The starting design is a 113-residue nanobody that has yet to find a definite place on its target: the model cannot position it with any confidence. That target is GKC10_00965, a UPF0235 family protein from Methanomicrobia.

Target sequence: MKQDIRDAVEDHPDGVTIRFEVVPGSARLLLPSGFNPWRRSMEAKLTERAEHGRANRQLVEETARVLGISASQVEVMSGHKSSRKVLLARGLDVDRAVRMLYAGQGP

Starting nanobody: QVQLQESGGGLVQPGGSLRLSCAASGTTLGNNYVGWYRQAPGKERELVASISRRGFPIYAESVEGRFTISRDNVKNTLYLQMNSLKPEDTAMYYCRDWTKKSWGQGTQVTVSS

Predicted structure:
Amino acid sequence: MKQDIRDAVEDHPDGVTIRFEVVPGSARLLLPSGFNPWRRSMEAKLTERAEHGRANRQLVEETARVLGISASQVEVMSGHKSSRKVLLARGLDVDRAVRMLYAGQGP
Amino acid sequence: QVQLQESGGGLVQPGGSLRLSCAASGTTLGNNYVGWYRQAPGKERELVASISRRGFPIYAESVEGRFTISRDNVKNTLYLQMNSLKPEDTAMYYCRDWTKKSWGQGTQVTVSS
């Protein structure tokens, strides 16, 4: 479980990057909702639809909440219009990010 | 003393290709978070591509599918393969080593008909 999460997280000089596979328009907001071993990505279910900006904002805000950091520390670096996204989370290291994401994982 | 030296820029027609190189000394690129920025006249410097220590790339949305970042750890050299070039790709391209907080001097890419 923690091993899977670590595989989606990369060290970055400003913090970490996290690979996501998102499912927009879900009945529930779940982050993380699982791990995609094929793409080595964390899964997230978002309630907002895949219209530009809405799902991304929700992803940023929920990622910040799970990591215990401000939303201003999180941005989409890649995949703004794709279900496969990479986020930059500033101000933490890989070990802390993995620990926080693991603690946020739903059943 | 970290030194990053870019090369491979030039003048190319739309649709053409270029391969940029960044040769490094005083650092081991394979251990670092490295990448490419570009700056067009009158604009802010923007991320083009980066590659993590483990080799996972990130691309700016404007270049995804057209550009490929890679590195050769034996030659200690970072590359940017640029295909399907467009006039809006015209810029000075800089090698960046985030881990060492170092920049190269830049290499000019000009795409014009």
């Amino acid at each position: 479980m923690k091993q899977d999460i670590r595989d989606a997280v990369e060290d970055h000089p400003d913090g970490v990057t996290i690979r996501f596979e998102v499912v927009p328009g879900s009945a529930r907001l779940l982050l993380p909702s699982g791990f995609n071993p094929w793409r080595r990505s964390m899964e997230a279910k978002l309630t907002e639809r895949a219209e530009h900006g809405r799902a991304n904002r929700q992803l940023v805000e929920e990622t910040a909440r799970v990591l215990g950091i401000s939303a201003s520390q999180v941005e989409v670096m890649s995949g703004h219009k794709s279900s496969r996204k990479v986020l930059l989370a500033r101000g933490l290291d890989v070990d802390r990010a993995v620990r926080m994401l693991y603690a946020g994982q739903g059943p | 003393q970290v030194q990053l030296q870019e090369s491979g820029g030039g003048l190319v027609q739309p649709g053409g290709s270029l391969r940029l190189s960044c040769a490094a000394s005083g650092t081991t690129l394979g251990n670092n978070y490295v990448g490419w920025y570009r700056q067009a006249p009158g604009k802010e410097r923007e991320l083009v591509a980066s590659i993590s220590r483990r080799g996972f790339p990130i691309y700016a949305e404007s270049v995804e599918g057209r550009f490929t970042i890679s590195r050769d750890n034996v030659k200690n050299t970072l590359y940017l393969q640029m295909n399907s070039l467009k006039p809006e790709d015209t810029a000075m391209y800089y090698c960046r080593d985030w881990t060492k907080k170092s920049w190269g001097q830049g290499t000019q890419v000009t795409v014009s008909s």

Every structure and every verdict here comes from computation, with nothing measured at the bench. Each variant is built on the current lead, the best design up to that point, and compared with it. Residues are numbered sequentially along each chain, so the nanobody's numbers do not follow an antibody numbering scheme.

## Variant 1: Y33S

Y33S, in the binder's CDR1 loop, gives a loss in predicted binding relative to the starting design. It trades a large aromatic ring for a small side chain that keeps only a hydroxyl group. Neither design has a reliable pose, so there are no contacts to explain the loss.

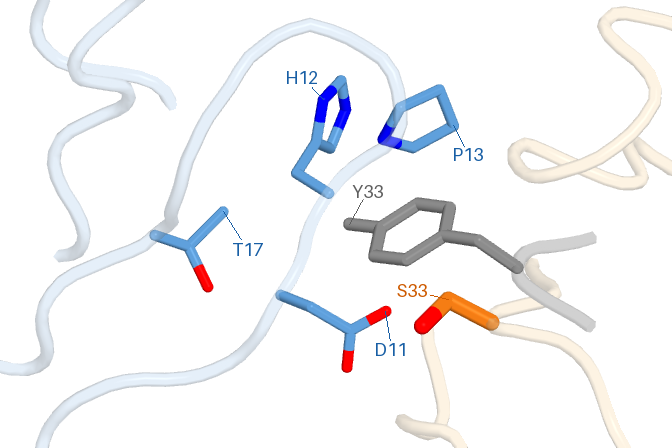
Y33S near the target's Asp11, His12, Pro13 and Thr17, with the old side chain in gray, the new one in orange and target residues in blue. Only one of the repeated predictions is pictured each time, with dashes for its possible hydrogen bonds; the text goes by what most predictions agree on, which may be fewer bonds.

## Variant 2: Y33K

With Y33K, the nanobody is predicted to bind more loosely. Lysine offers more reach than serine and adds a positive charge, but it has no flat ring to lay against a surface. The placement stays uncertain, and the cause with it.

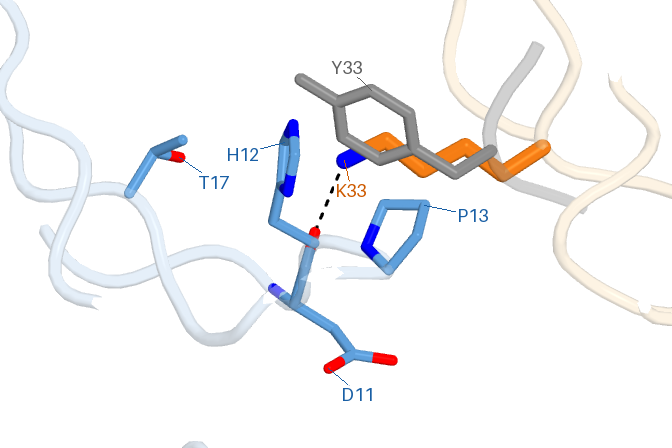
Y33K, shown with the target's Asp11, His12, Pro13 and Thr17.

## Variant 3: Y33T

Once Y33T is made, the modelled interaction is undermined. Threonine is short and branched, and it also leaves the pose unresolved. The three replacements all remove the aromatic ring, which suggests that the ring matters. The starting design remains the current lead.

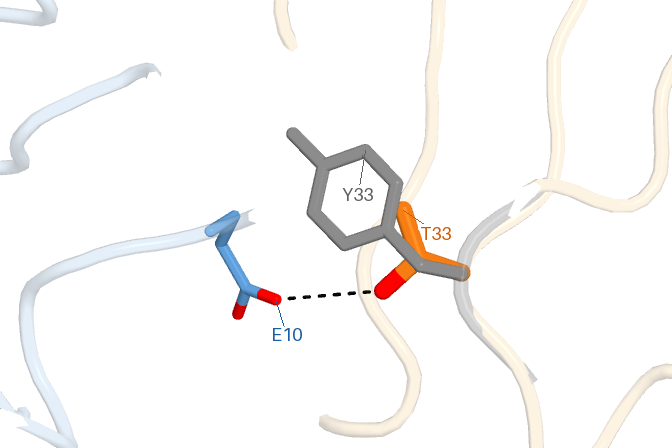
Y33T beside the target's Glu10, with the old binder superimposed on the new pose.

## Variant 4: I58T

For I58T, in CDR2, the predicted outcome is a gain of affinity. The nanobody now settles into a credible pose, with its Thr58 just grazing the target's Val86.

Threonine keeps isoleucine's branched shape but is smaller and carries a hydroxyl, which may suit a partly exposed site. Such a faint contact does not explain the gain by itself. I58T is carried forward.

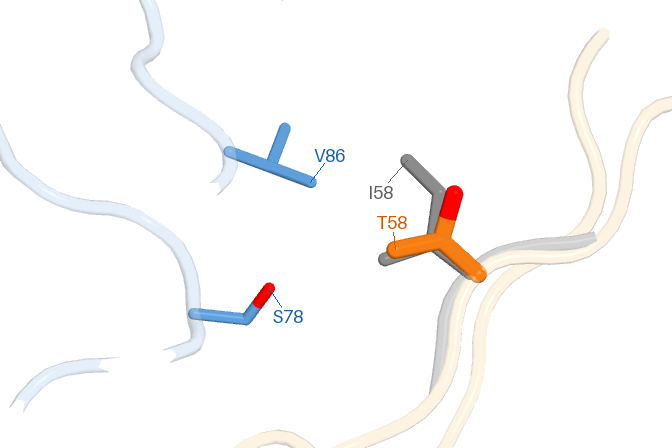
I58T with the target's Ser78 and Val86, the old binder overlaid on the new pose.

## Variant 5: F56L

By the model's reckoning, F56L makes a far weaker binder than the current lead. The binder's Phe56, in CDR2, rests against the target's Arg19 and Arg40, and with leucine there the pose is no longer dependable.

Arginine's long stem and flat charged tip both make good surfaces for a ring to lie on. Leucine is hydrophobic too, but its shape may fit this spot poorly.

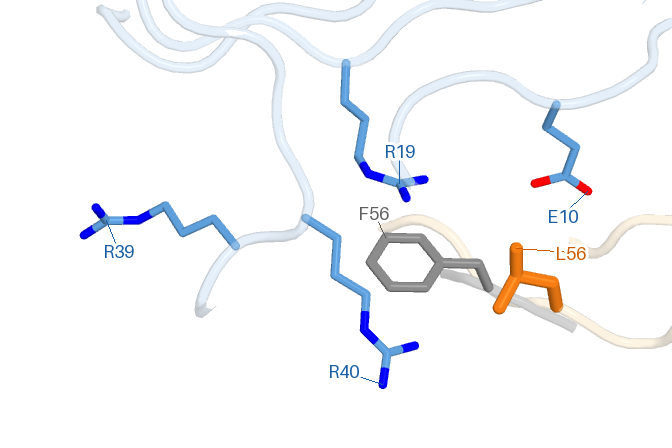
F56L among the target's Glu10, Arg19, Arg39 and Arg40.

## Variant 6: T99D

T99D, in CDR3, brings a large gain in predicted binding over the current lead. The binder's Thr99 only brushes the target's Pro13, whereas Asp99 sits firmly against it. Over in CDR2, the binder's Arg53 also comes to rest on the target's Asp11.

The new carboxylate makes no salt bridge with the target. One possibility is that aspartate favors a CDR3 shape that seats the whole binding face better. T99D joins I58T in the lead.

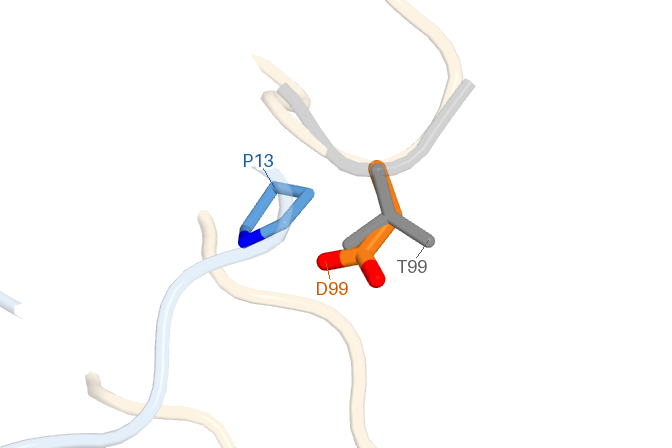
T99D next to the target's Pro13.

## Variant 7: R54H

With R54H, the nanobody is expected to bind far more loosely. The binder's Arg54, in CDR2, forms salt bridges with the target's Asp7 and Glu10, hydrogen bonds to the Asp7 backbone and lies along Glu10. With histidine, the model loses track of where the nanobody sits.

Histidine is shorter and mostly uncharged at neutral pH, so it probably cannot span this acidic pair. Arginine seems to earn its place despite the like charges of the target's Arg19 and Arg40 close by.

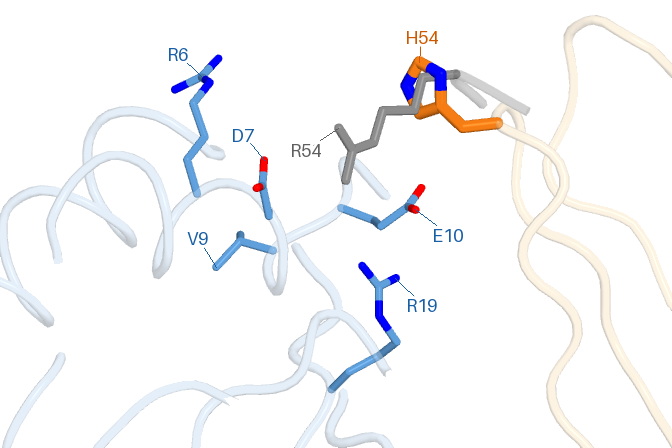
R54H with the target's Arg6, Asp7, Val9, Glu10 and Arg19.

## Variant 8: F56I

Once F56I is made, the predicted interaction is strengthened. Where the binder's Phe56 leans on the target's Arg19 and Arg40, Ile56 nestles against Glu10 and Arg40. The binder's Thr58 also gains a hydrogen bond to the target's Arg19.

Removing the ring may free Arg19 to meet that hydroxyl. Leucine also lacks a ring and fared badly, so isoleucine's branch close to the backbone may matter as well, although leucine was tried before T99D was in place. The current lead becomes F56I+I58T+T99D.

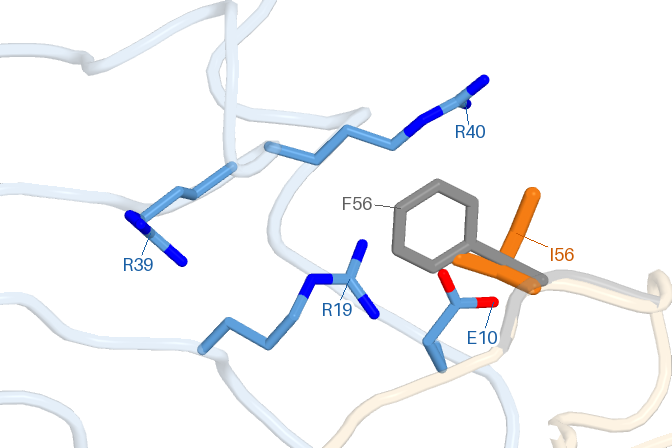
F56I, shown with the target's Glu10, Arg19, Arg39 and Arg40.

## Variant 9: R53Y

The predicted outcome for R53Y is a large loss of affinity. The binder's Arg53 lies against the target's Asp11 and Pro13 and forms a salt bridge with Asp11. Tyrosine still touches both and adds His12, but it has no charge to offer.

Other contacts change too. The binder's Tyr33 loses its hydrogen bond and packing with the target's Thr17, and the binder's Arg54 lets go of the Asp7 backbone. New contacts, from Tyr33 to the target's Pro13 and from the binder's Glu61 to the target's Ser82, apparently cannot make up for the lost polar ones.

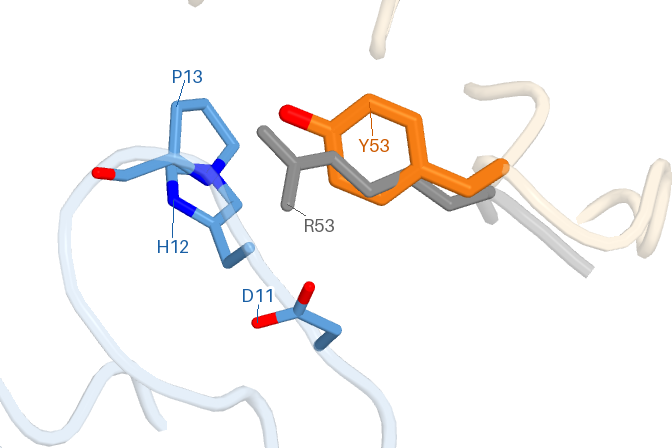
R53Y beside the target's Asp11, His12 and Pro13.

## Variant 10: W98V

In the model, W98V is a much weaker binder than the current lead. The binder's Trp98, in CDR3, spreads across the target's His12, Pro13 and Met77, while valine reaches only Pro13. The binder's Tyr33 again loses its hold on the target's Thr17, and the framework residue Leu47 parts from the target's Met77.

The broad indole ring seems to join a target loop to a neighboring strand, supporting the contacts on either side. Valine is probably too small for that job.

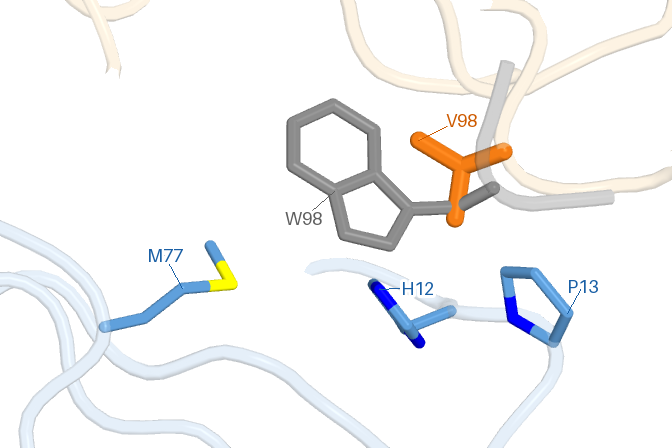
W98V with the target's His12, Pro13 and Met77.

## Variant 11: T58R

T58R gives a steep loss in predicted binding relative to the current lead. The binder's Thr58 tucks against the target's Arg19 and hydrogen bonds to it. With arginine in its place, no trustworthy pose emerges.

The mutation puts a long, positive side chain beside another one, so repulsion and crowding are both plausible. Together with the earlier move away from isoleucine, this points to a site that prefers something small and polar.

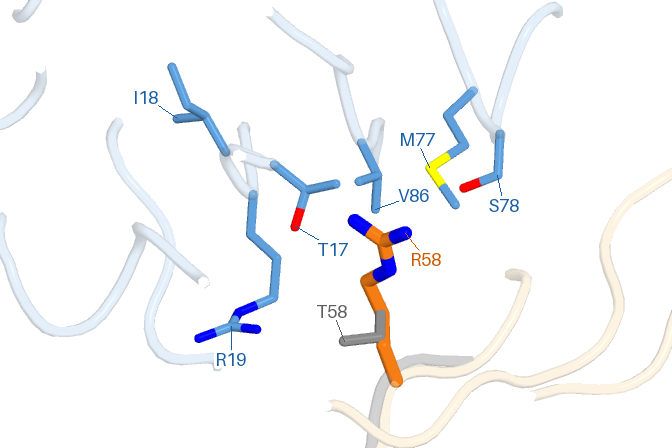
T58R overlaid on the earlier design's pose, with target residues including Thr17, Arg19, Ser78 and Val86.

## Variant 12: W98M

With W98M, the nanobody is predicted to bind much more loosely. Methionine gives up tryptophan's contacts with the target's His12 and Met77 and only skims Pro13, and the pose shifts.

The binder's Tyr33 moves from the target's Thr17 to Pro13, and its Leu47 leaves the target's Ser78. The binder's Thr58 now meets the target's Val86, and the backbone of its Tyr59 hydrogen bonds to Ser78, but these additions do not compensate. Since both valine and the longer methionine fall short, position 98 appears to need a wide, flat surface as well as hydrophobicity.

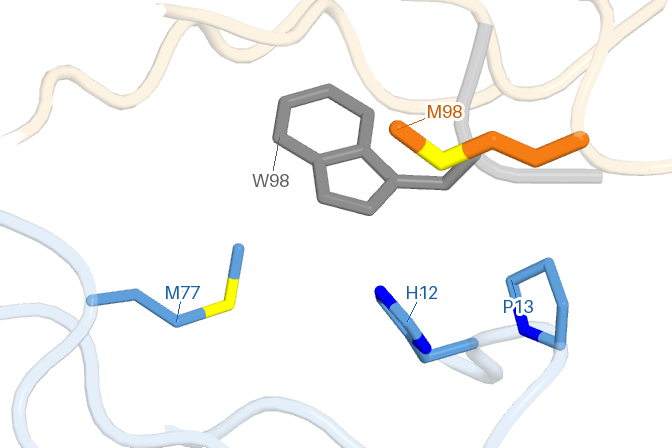
W98M, shown with the target's His12, Pro13 and Met77.

## Variant 13: D99P

Once D99P is made, the computed interaction is severely undermined. The binder's Asp99 sits against the target's Pro13, and proline leaves the nanobody without a settled position. Proline restricts the backbone and removes the polar side chain, and either change could disturb CDR3 right next to Trp98.

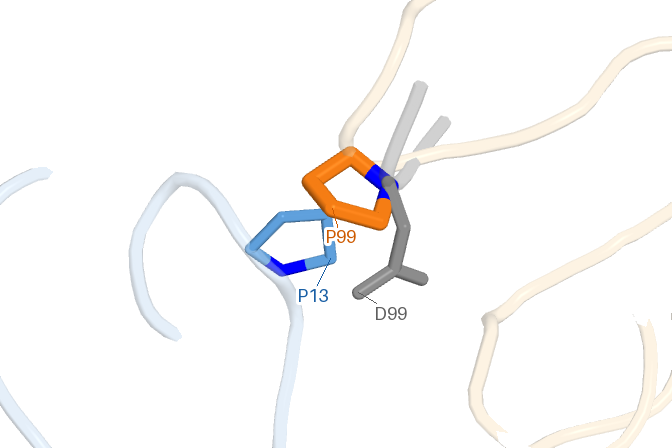
D99P near the target's Pro13, with the variant superimposed on the earlier design's pose.

## Variant 14: D99A

For D99A, the prediction is a large loss of affinity. Alanine cuts the binder's Asp99 back to a methyl group, and the pose that held it against the target's Pro13 becomes uncertain. Alanine imposes none of proline's backbone constraints, so the aspartate side chain itself seems to matter.

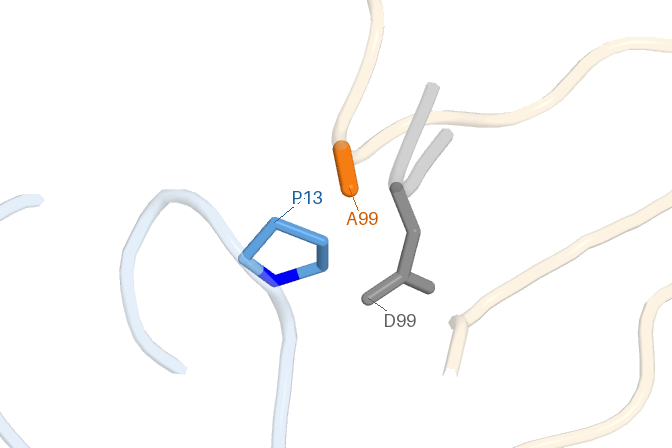
D99A next to the target's Pro13.

## Variant 15: Y33R

By the model's reckoning, Y33R binds far more weakly than the current lead. The binder's Tyr33 lies across the target's Asp11, His12 and Thr17 and hydrogen bonds to Thr17. Arginine might look like a partner for Asp11, yet the variant cannot be placed reliably. Like lysine earlier, it seems a poor substitute for a rigid ring with a hydroxyl at its tip.

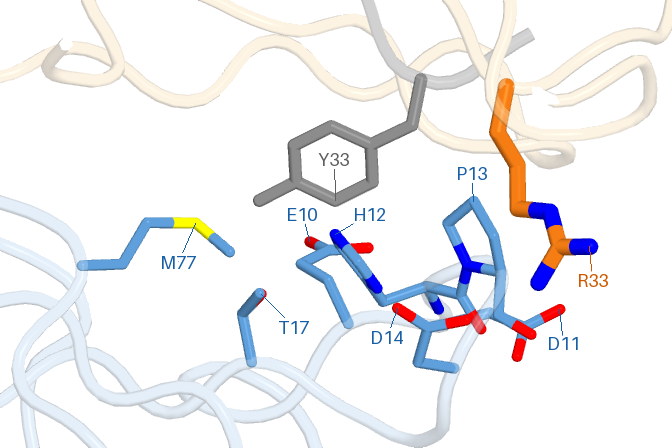
Y33R among target residues including Asp11, His12, Thr17 and Met77.

## Variant 16: Y33D

Y33D produces a large drop in predicted binding relative to the current lead. The binder's Tyr33 contacts with the target's Asp11, His12 and Thr17 again give way to an undefined pose. Aspartate is probably too short to cover this patch, and it brings negative charge toward the target's Asp11. With small polar, positive and negative replacements all losing, the missing ring is the likeliest common cause.

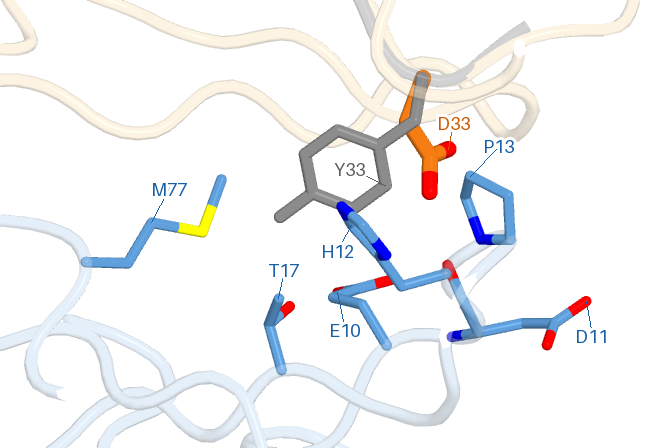
Y33D overlaid on the earlier design's pose, with target residues including Glu10, Asp11, His12 and Thr17.

## Variant 17: R53N

With R53N, the nanobody is expected to hold the target far more loosely. The binder's Arg53 pairs with the target's Asp11 and leans on Pro13, whereas the asparagine variant finds no convincing pose. Asparagine can hydrogen bond, but it is short and neutral. Bulky tyrosine also lost here, so the charge pairing is probably what this position depends on.

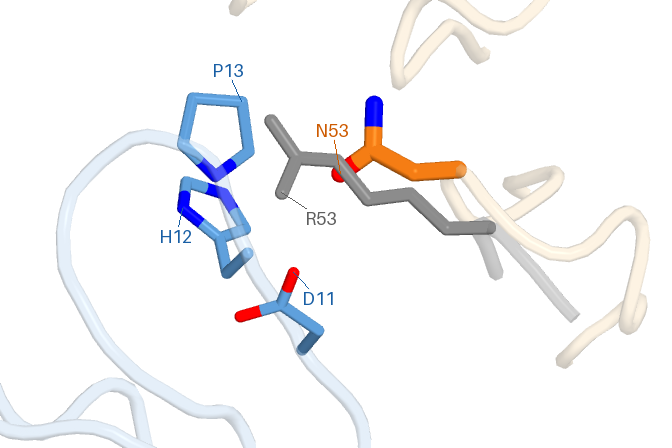
R53N with the target's Asp11, His12 and Pro13.

## Variant 18: G30S

Once G30S is made, the predicted interaction stays about as it is in the current lead. Neither glycine nor serine at this CDR1 position makes a consistent contact with the target, which probably explains why a small addition is tolerated. With no clear benefit, the mutation is not kept.

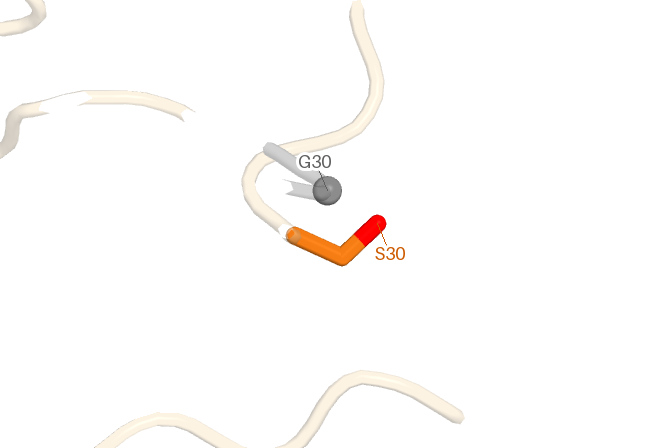
G30S, with no target residue close enough to be drawn.

## Variant 19: D99W

The predicted outcome for D99W is a large loss of affinity. Tryptophan might seem a natural partner for the target's Pro13, which the binder's Asp99 touches, but the model can no longer place the nanobody with confidence. The ring may be too bulky beside the binder's Trp98. Across all the residues tried at position 99, a compact polar side chain looks best suited, with aspartate well ahead of threonine.

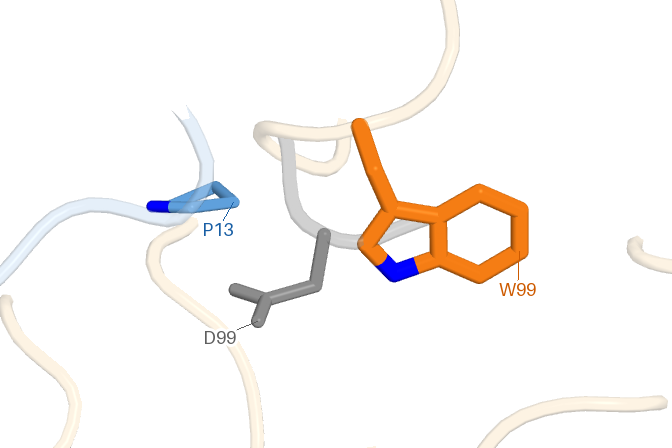
D99W beside the target's Pro13, with the variant superimposed on the earlier design's pose.

## What this target wants from a binder

The best design overall is F56I+I58T+T99D. It is predicted to bind far better than the starting nanobody, and its interface is modelled with confidence.

Final nanobody: QVQLQESGGGLVQPGGSLRLSCAASGTTLGNNYVGWYRQAPGKERELVASISRRGIPTYAESVEGRFTISRDNVKNTLYLQMNSLKPEDTAMYYCRDWDKKSWGQGTQVTVSS

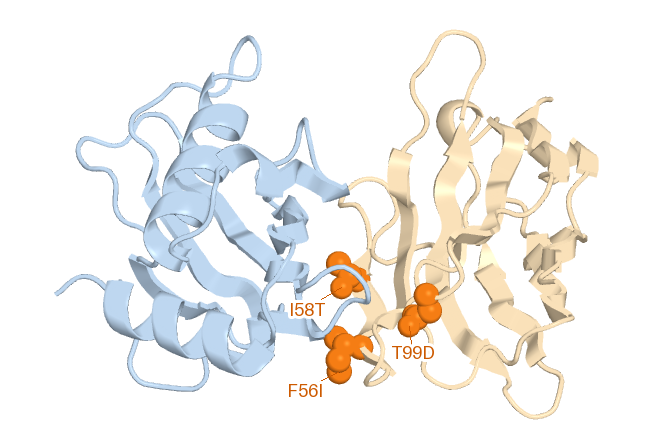
The whole final complex, with the target in pale blue, the binder in pale orange and the side chains that differ from the start as orange spheres.

The predictions favor positive charge facing the target's acidic Asp7, Glu10 and Asp11. Arginines at binder positions 53 and 54 supply it, helped by a hydrogen bond from the binder's Ser52 to Glu10. Around the target's His12 and Pro13, they favor large aromatic side chains: the binder's Tyr33, which also hydrogen bonds to Thr17, and its Trp98, which extends to Met77.

Beside these anchors, the model prefers compact side chains. It favors branched, hydrophobic isoleucine at binder position 56, against the target's Glu10 and Arg40. At 58 it favors threonine, whose hydroxyl meets the target's Arg19, and at 99 aspartate, against Pro13.

The binder's framework also takes part, although no variant tests these positions. Its Leu47 rests on the target's Met77 and Ser78, its Glu61 pairs with Arg84 and hydrogen bonds to Ser82, and its Glu64 pairs with Arg39 and Arg84.

The predictions argue against removing the rings at binder positions 33 and 98, neutralizing either CDR2 arginine, or setting an arginine at 58 beside the target's Arg19. They also disfavor proline, alanine and tryptophan at 99, and they warn against treating leucine as interchangeable with isoleucine at 56.